# A nanobody interface with a DinB family protein

The target was a DinB family protein from a Dehalococcoidia bacterium.

Target sequence: MLNPEIEVLLGRAATARFQLWSLVAVLEDGHFDQRAEGDTWSVREHLAHVAAVDRVTVEIVEALAGPRLDLSPFLALREPRRLDALADPGGVQAAAPHAREVVVERLRSLSPELLSIEVVLPARDAWSAPVSMQLRSYLAEWASHDTHHEAAIREAVRTSISPAALALAARSRR

Starting nanobody, numbered sequentially along the chain: DVQLQASGGGSVQAGGSLRLSCVASQNIVEDAFVGWYRQVPGSQRERVALIFEDSTLYAGSVEGRFTISRDNAKNSIYLQMNNLKPEDSAVYYCRAHSGREYWGQGTQVTVSS

Predicted complex (target, then binder):
Amino acid sequence: MLNPEIEVLLGRAATARFQLWSLVAVLEDGHFDQRAEGDTWSVREHLAHVAAVDRVTVEIVEALAGPRLDLSPFLALREPRRLDALADPGGVQAAAPHAREVVVERLRSLSPELLSIEVVLPARDAWSAPVSMQLRSYLAEWASHDTHHEAAIREAVRTSISPAALALAARSRR
Amino acid sequence: DVQLQASGGGSVQAGGSLRLSCVASQNIVEDAFVGWYRQVPGSQRERVALIFEDSTLYAGSVEGRFTISRDNAKNSIYLQMNNLKPEDSAVYYCRAHSGREYWGQGTQVTVSS
Repeated sequence: MLNPEIEVLLGRAATARFQLWSLVAVLEDGHFDQRAEGDTWSVREHLAHVAAVDRVTVEIVEALAGPRLDLSPFLALREPRRLDALADPGGVQAAAPHAREVVVERLRSLSPELLSIEVVLPARDAWSAPVSMQLRSYLAEWASHDTHHEAAIREAVRTSISPAALALAARSRR
Repeated sequence: DVQLQASGGGSVQAGGSLRLSCVASQNIVEDAFVGWYRQVPGSQRERVALIFEDSTLYAGSVEGRFTISRDNAKNSIYLQMNNLKPEDSAVYYCRAHSGREYWGQGTQVTVSS
């Protein structure tokens, strides 16, 4: 059974992933350890996080059992420092496609009524409040998530990557 | 699984030419970023040339001397290397990237003065 709402989100996610991989495809080995000023994550860590978010999204969907799900237990699973793929760039680039295939398959099988389940993200810091939203809203953010990390990676390599390489990556935006 | 097979390396004198070939075991060349990289022992691997659709990218040190091309019908990628210099001596690897990364096993190019 095809859910049109899910298929729109999957299409958006596929576009964002293609743009991310087009940037990654033009990077050189020396770029993967670079980080933007003020960013605690390297390019390699951003890519590890991208793969982890897909895996965590599967875990979230599989944990849906009632009208509300607290996402606190899942946040630590998205931290790049806990990912075994940080040892070399090839490891993350091999792991992320598989994680994406798995989450896409899971979301296509998601019952439409589950999109209204409340998910709660814990407070980001001591002076902010937890955020509550429907699963559909969380998945909409998931669908564009790669775009945020593409931007961070682009900033991390801004001064070292050749303009010609960026132009080649930009052709995938058609 | 996809395999890339690089060939065409060898020894030439400075000013000479070589043509490298890389054949994919499956049809992955058309929709991928495909390219050539080179490595001298003890150094990081350097991107030499990359092609996506009809657009190409060259390292500054080889621009005007090297030409990357592809033949989608043969699942093949080529690097024509003209006016070779001793600094071009390296192991050359082909690569295809379409969300997943594949590397060839490399072919040695040695340019003597």

All structures and outcomes below come from computational prediction, and no affinity was measured.

## CDR2 and the target's C-terminal helix

The first step was L57Y, at a CDR2 leucine that rested against target Ala164 and Ala165. For this variant, predicted affinity declined sharply, and the starting design remained the reference, the best design so far. No reliable binding arrangement emerged. Alanines let a partner approach the helix closely, probably leaving too little room for tyrosine.

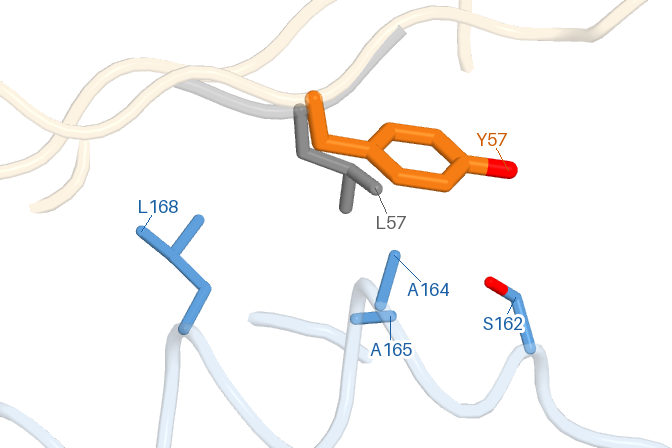
L57Y near target Ala164, Ala165 and Leu168, with the old side chain in gray, the new one in orange and target residues in blue. Here and below, any dashes link polar atoms that lie close in one sampled model; a bond that most other predictions lack is treated as absent in the text.

Step 2 combined L50F+S55G. Binder Leu50 lay against target Val26 and Leu168, while binder Ser55 touched and hydrogen-bonded to target Arg171. With the reference as the baseline, the pair greatly lowered predicted affinity and was dropped. The nanobody could not be placed with confidence. Crowding by the phenyl ring or loss of the serine's hydrogen bond might have been responsible, but this step could not separate them.

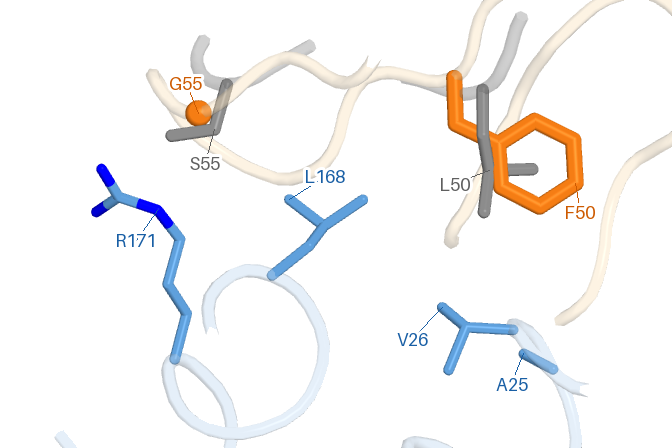
L50F+S55G beside target Val26, Leu168 and Arg171.

Next came E53Q, at a CDR2 glutamate that formed a salt bridge with target Arg171. The variant's predicted affinity stayed about level with the reference, which was retained. Gln53 hydrogen-bonded to the same arginine, suggesting that a neutral polar partner could stand in for a charged one here.

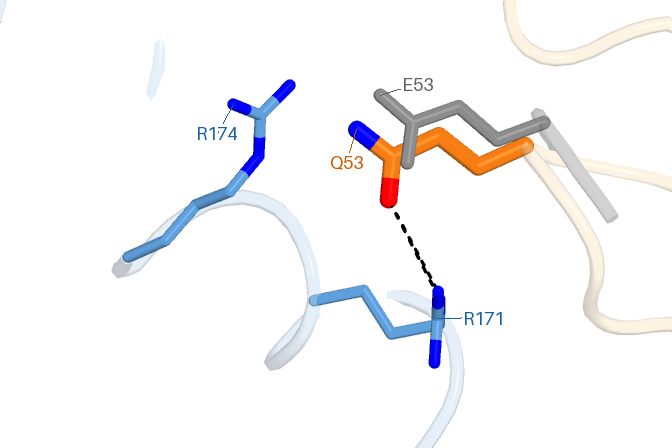
E53Q with target Arg171 and Arg174.

Step 4, L50V, shortened the leucine that met target Val26 and Leu168. The model indicated severely impaired binding, and the swap was discarded. The variant had no dependable pose. Valine is also hydrophobic, but it branches nearer the backbone and may have been unable to reach both target side chains.

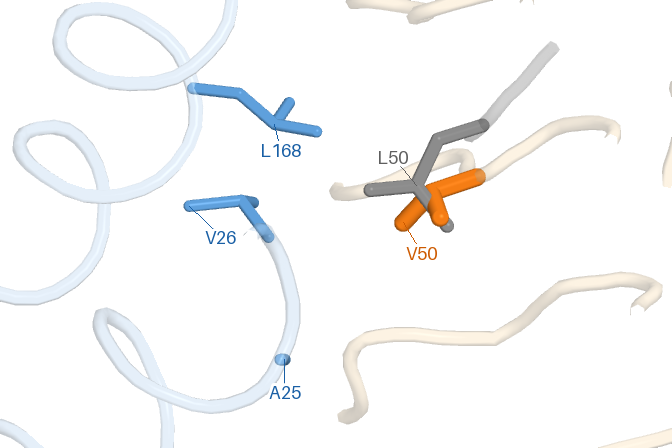
L50V facing target Ala25, Val26 and Leu168.

## The CDR3 rim and the CDR2 contact surface

Step 5 introduced R100Y in CDR3, where the arginine only grazed target Pro97. Predicted affinity improved, and this variant became the reference. Tyr100 lay against target Pro97 and Glu101, and hydrogen-bonded to that glutamate and to the backbone of target His98. Tyrosine probably suited the site by offering both a flat face for the proline and a hydroxyl for the polar groups beyond it.

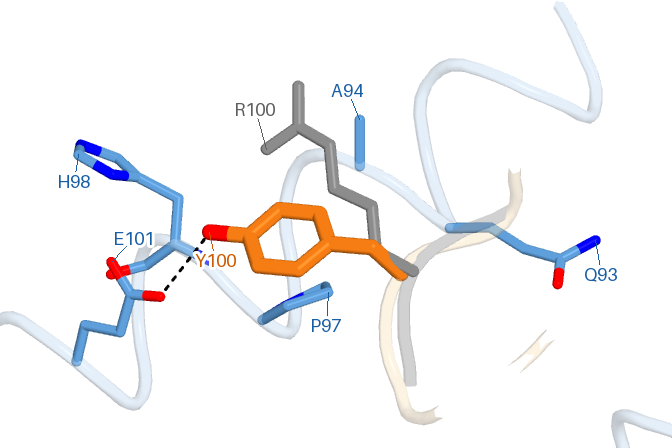
R100Y near target Pro97, His98 and Glu101.

Step 6 applied L50V to the new reference, in which binder Leu50 still touched target Val26 and Leu168. The swap lowered predicted affinity steeply and was not kept. Again the complex could not be modelled reliably, so the added CDR3 contacts apparently did not compensate for a shorter side chain here.

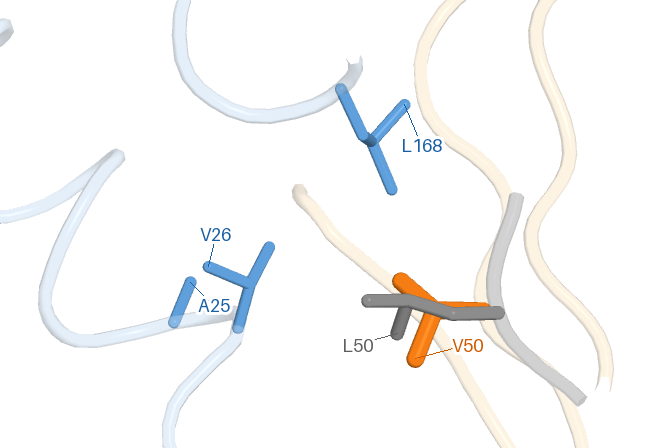
L50V in the Tyr100 background, with target Ala25, Val26 and Leu168.

In step 7, F52L replaced a CDR2 ring that contacted target Phe18, Leu168, Arg171 and Ser172. The variant's computed affinity sank far below the reference, and Phe52 stayed. No trustworthy placement was found. Since leucine preserved the hydrophobic character, the missing feature was probably the flat aromatic shape.

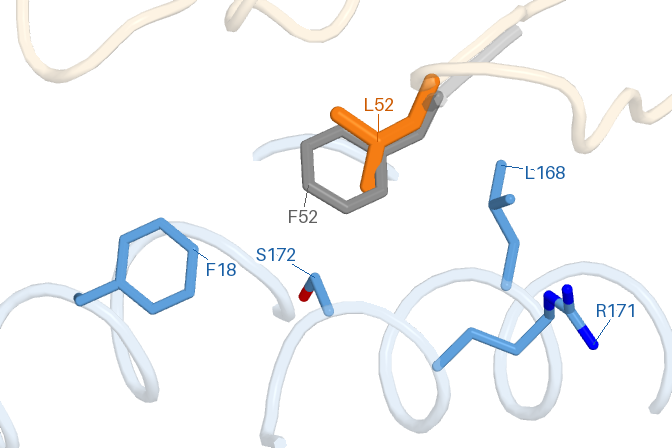
F52L among target Phe18, Leu168, Arg171 and Ser172.

Step 8 made two CDR3 swaps, G99T+E101Q. Binder Gly99 lightly brushed target Trp21, Gln93 and Pro97, and binder Glu101 had only marginal contact with target Gln93. The prediction was for impaired binding, so neither was carried forward. Thr99 still skimmed Trp21 and Pro97, while Gln101 sat more closely against Gln93. These contacts did not explain the decline, and neither swap could be singled out.

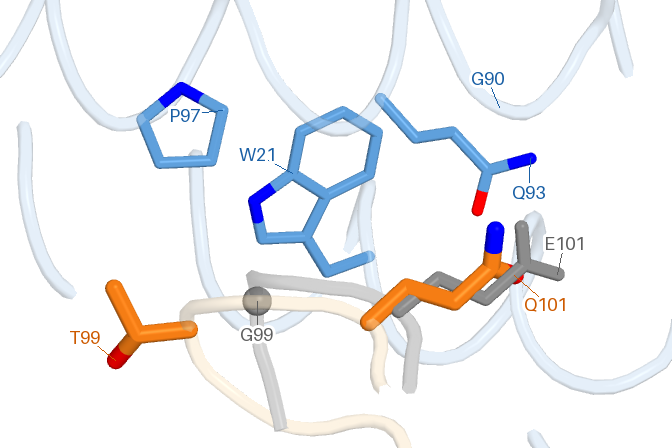
G99T+E101Q near target Trp21, Gln93 and Pro97.

Step 9 paired F52Y+S55G. Binder Phe52 lay among target Phe18, Leu168, Arg171 and Ser172, and binder Ser55 hydrogen-bonded to Arg171. Predicted affinity improved, and both swaps entered the reference. Tyr52 kept the contacts with Leu168, Arg171 and Ser172, although Phe18 fell out of contact in this model. Gly55 gave up the hydrogen bond and only just reached Leu168 and Arg171.

The contacts offered no clear reason for the gain, and neither swap was tested alone. Because glycine was tolerated here, however, L50F became the likelier cause of the loss in step 2.

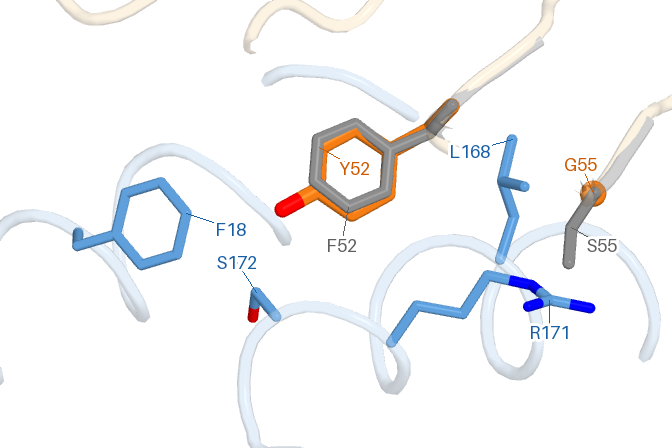
F52Y+S55G beside target Phe18, Leu168, Arg171 and Ser172.

## CDR1 and the edges of the interface

Step 10 was F33Q. This CDR1 phenylalanine spanned two helical stretches of the target, touching Ser22, Ala25 and Val26 in one and Leu168 and Ala169 in the other. The swap drastically lowered predicted affinity and was rejected. The binding pose became uncertain, probably because a flexible, polar amide was a poor substitute for a ring on this largely nonpolar surface.

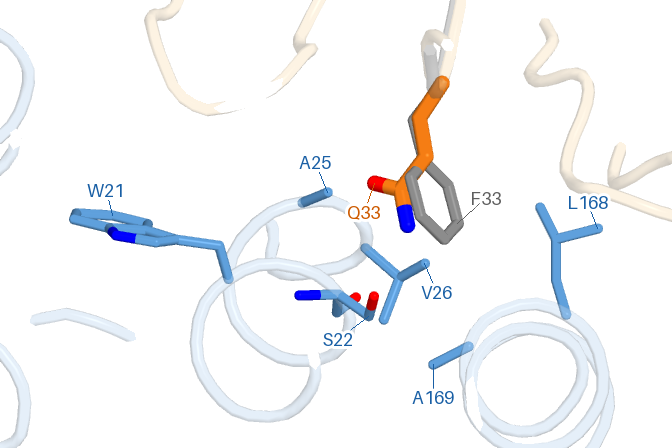
F33Q laid onto the earlier design's pose, with target Ser22, Ala25, Val26, Leu168 and Ala169.

Step 11, Y100N, altered the tyrosine that lay against target Pro97 and Glu101 and hydrogen-bonded to the latter. The variant's modelled affinity fell below the reference, and tyrosine was retained. Asn100 touched only Pro97. Although asparagine can donate hydrogen bonds, it was presumably too short to reach the glutamate.

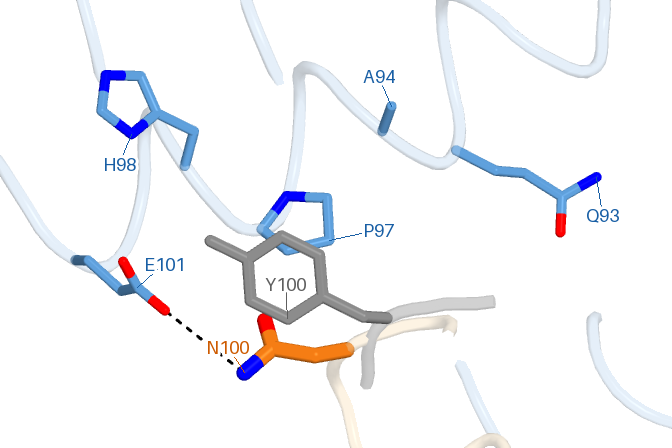
Y100N with target Pro97, His98 and Glu101.

Step 12 combined D54E+Y100H. Binder Asp54 formed a salt bridge with target Arg171, while binder Tyr100 engaged target Pro97 and Glu101. The model pointed to impaired binding, and the reference stood. Glu54 preserved the salt bridge and binder Glu53 gained one to the same arginine, but His100 touched only Pro97. The resemblance to Y100N suggested that losing the target glutamate mattered, though a cost from D54E could not be excluded.

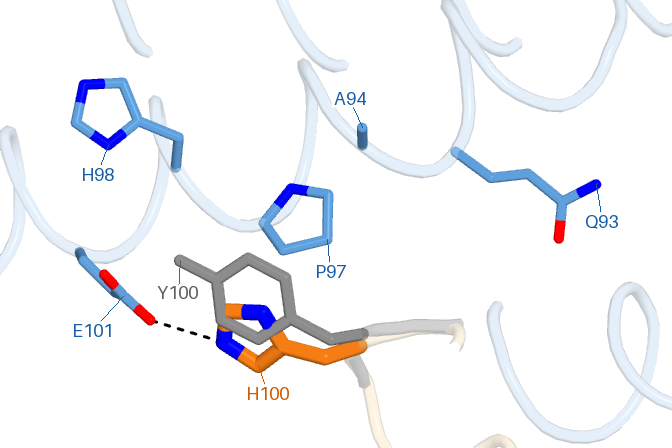
The Y100H swap of this pair, near target Pro97, His98 and Glu101.

In step 13, E101L changed the binder's own Glu101, which by then rested against target Gln93. Predicted affinity declined, and the swap was set aside. Leu101 touched the same glutamine, so the contacts left the result unexplained. Both this step and step 8 removed the negative charge, a tentative sign that it was useful.

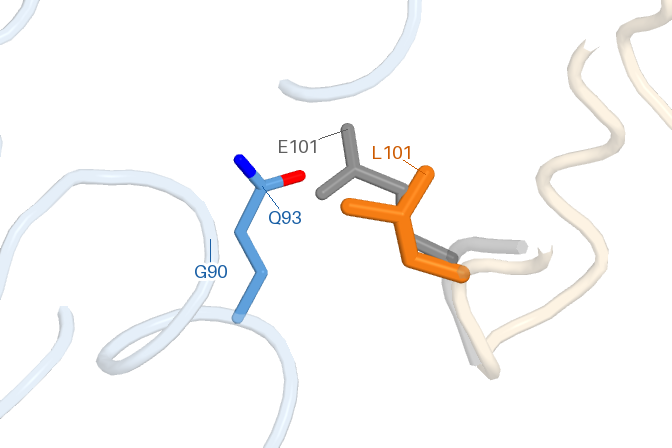
E101L on the binder, beside target Gly90 and Gln93.

## The surface from target Trp21 to Ser172

Step 14 introduced H97F. The CDR3 histidine lay against target Trp21 and Ala25 and hydrogen-bonded to target Gln93. The swap raised predicted affinity and was adopted into the reference. Phe97 lost the hydrogen bond but extended the nonpolar contact to target Val24, and binder Leu57 gained contact with target Leu168. Fuller coverage of the hydrophobic patch probably outweighed the polar interaction given up.

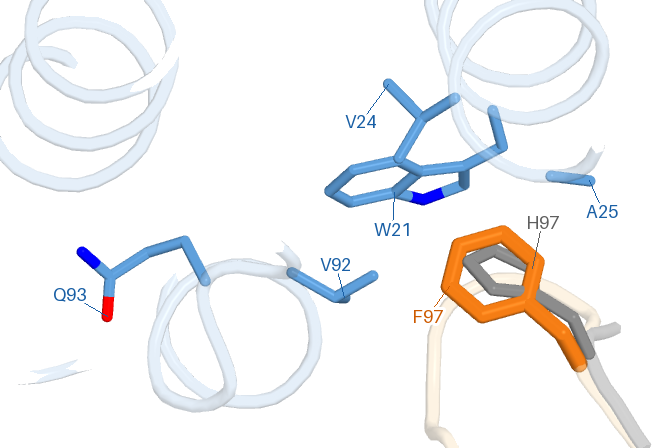
H97F with target Trp21, Val24, Ala25 and Gln93.

Step 15 was Y52H, at a tyrosine that in the current reference touched target Phe18, Leu168, Arg171 and Ser172. The variant's predicted affinity remained roughly level, so the reference was unchanged. His52 contacted only Ser172, to which it hydrogen-bonded, and binder Phe33 exchanged its contact with target Ala169 for one with Ser172. The new bond may have offset the smaller contact surface. Unlike leucine, histidine also preserved a flat ring.

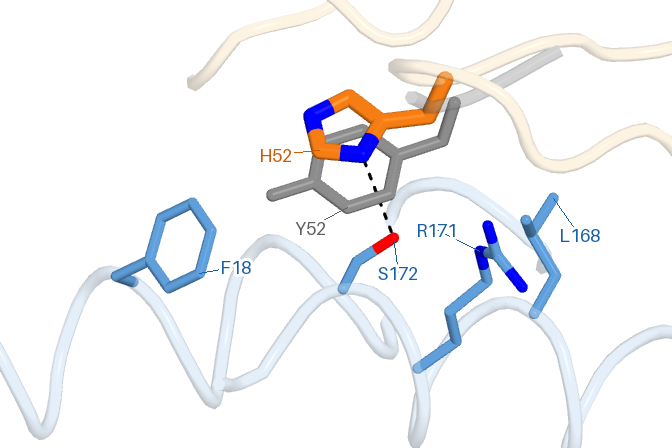
Y52H among target Phe18, Leu168, Arg171 and Ser172.

In step 16, F33Y added a hydroxyl to the ring touching target Ser22, Ala25, Val26, Leu168 and Ala169. The model indicated essentially unaltered binding, and Phe33 was kept. Tyr33 retained Ser22, Ala25 and Leu168 but lost Val26 and Ala169, while binder Tyr52 lost contact with target Arg171. The ring apparently still bridged the two helical stretches, with no net benefit from the hydroxyl.

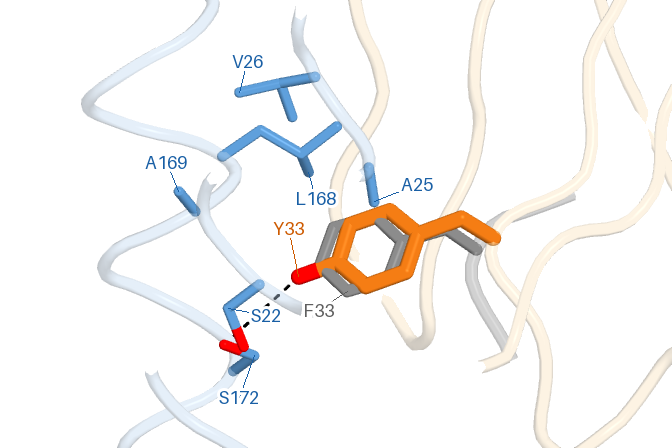
F33Y near target Ser22, Ala25, Val26, Leu168 and Ala169.

Step 17, F33L, placed an aliphatic side chain at the same junction of target Ser22, Ala25, Val26, Leu168 and Ala169. Predicted affinity declined sharply, and the reference was retained. The model could not settle on a credible complex. Taken with the glutamine and tyrosine variants, this suggested that the site needed the breadth of an aromatic ring as well as nonpolar character.

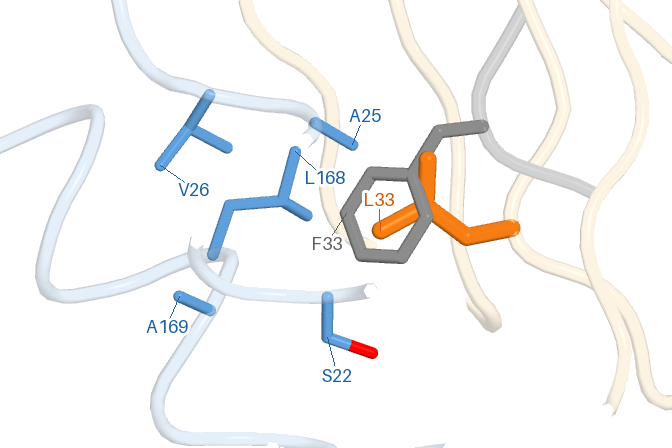
F33L facing target Ser22, Ala25, Val26, Leu168 and Ala169.

## The interface as a whole

The best design was the reference established in step 14, carrying F52Y+S55G+H97F+R100Y. Its interface was modelled with confidence, and its predicted binding was far better than that of the starting nanobody.

Final sequence: DVQLQASGGGSVQAGGSLRLSCVASQNIVEDAFVGWYRQVPGSQRERVALIYEDGTLYAGSVEGRFTISRDNAKNSIYLQMNNLKPEDSAVYYCRAFSGYEYWGQGTQVTVSS

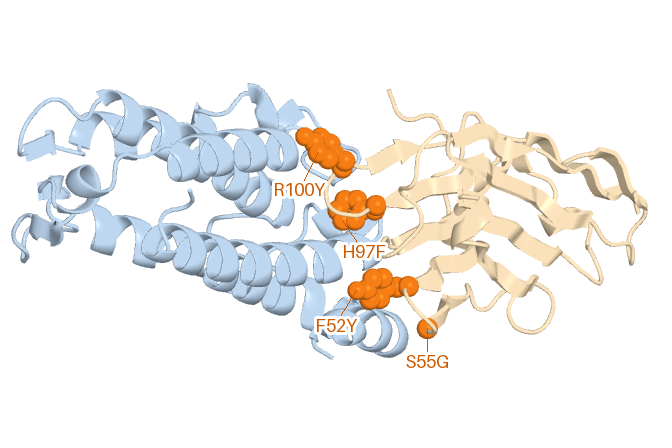
The final complex, with the target in pale blue, the binder in pale orange and the side chains that differ from the start as orange spheres.

The predictions favored a closely fitted hydrophobic core over target Ala25, Val26 and Leu168. This called for phenylalanine or tyrosine at binder position 33, leucine at 50 and 57, and a ring at 52, where tyrosine and histidine performed similarly. In CDR3, they favored phenylalanine at 97 to cover target Trp21, Val24 and Ala25, and tyrosine at 100 to reach past target Pro97 to His98 and Glu101.

Polar contacts surrounded this core. Binder Asp54 paired with target Arg171, while position 53 tolerated glutamine and position 55 accepted glycine alongside Tyr52. Binder Arg47 formed a salt bridge with target Glu28 and a hydrogen bond to the Val26 backbone, and binder Arg95 bonded to the backbone of target Ala25, although neither arginine was varied.

The predictions argued against leucine at binder positions 33, 52 and 101, glutamine at 33, valine and probably phenylalanine at 50, tyrosine at 57, and shorter side chains at 100. Across the core, they favored matching the shape of each site over simply keeping a side chain hydrophobic.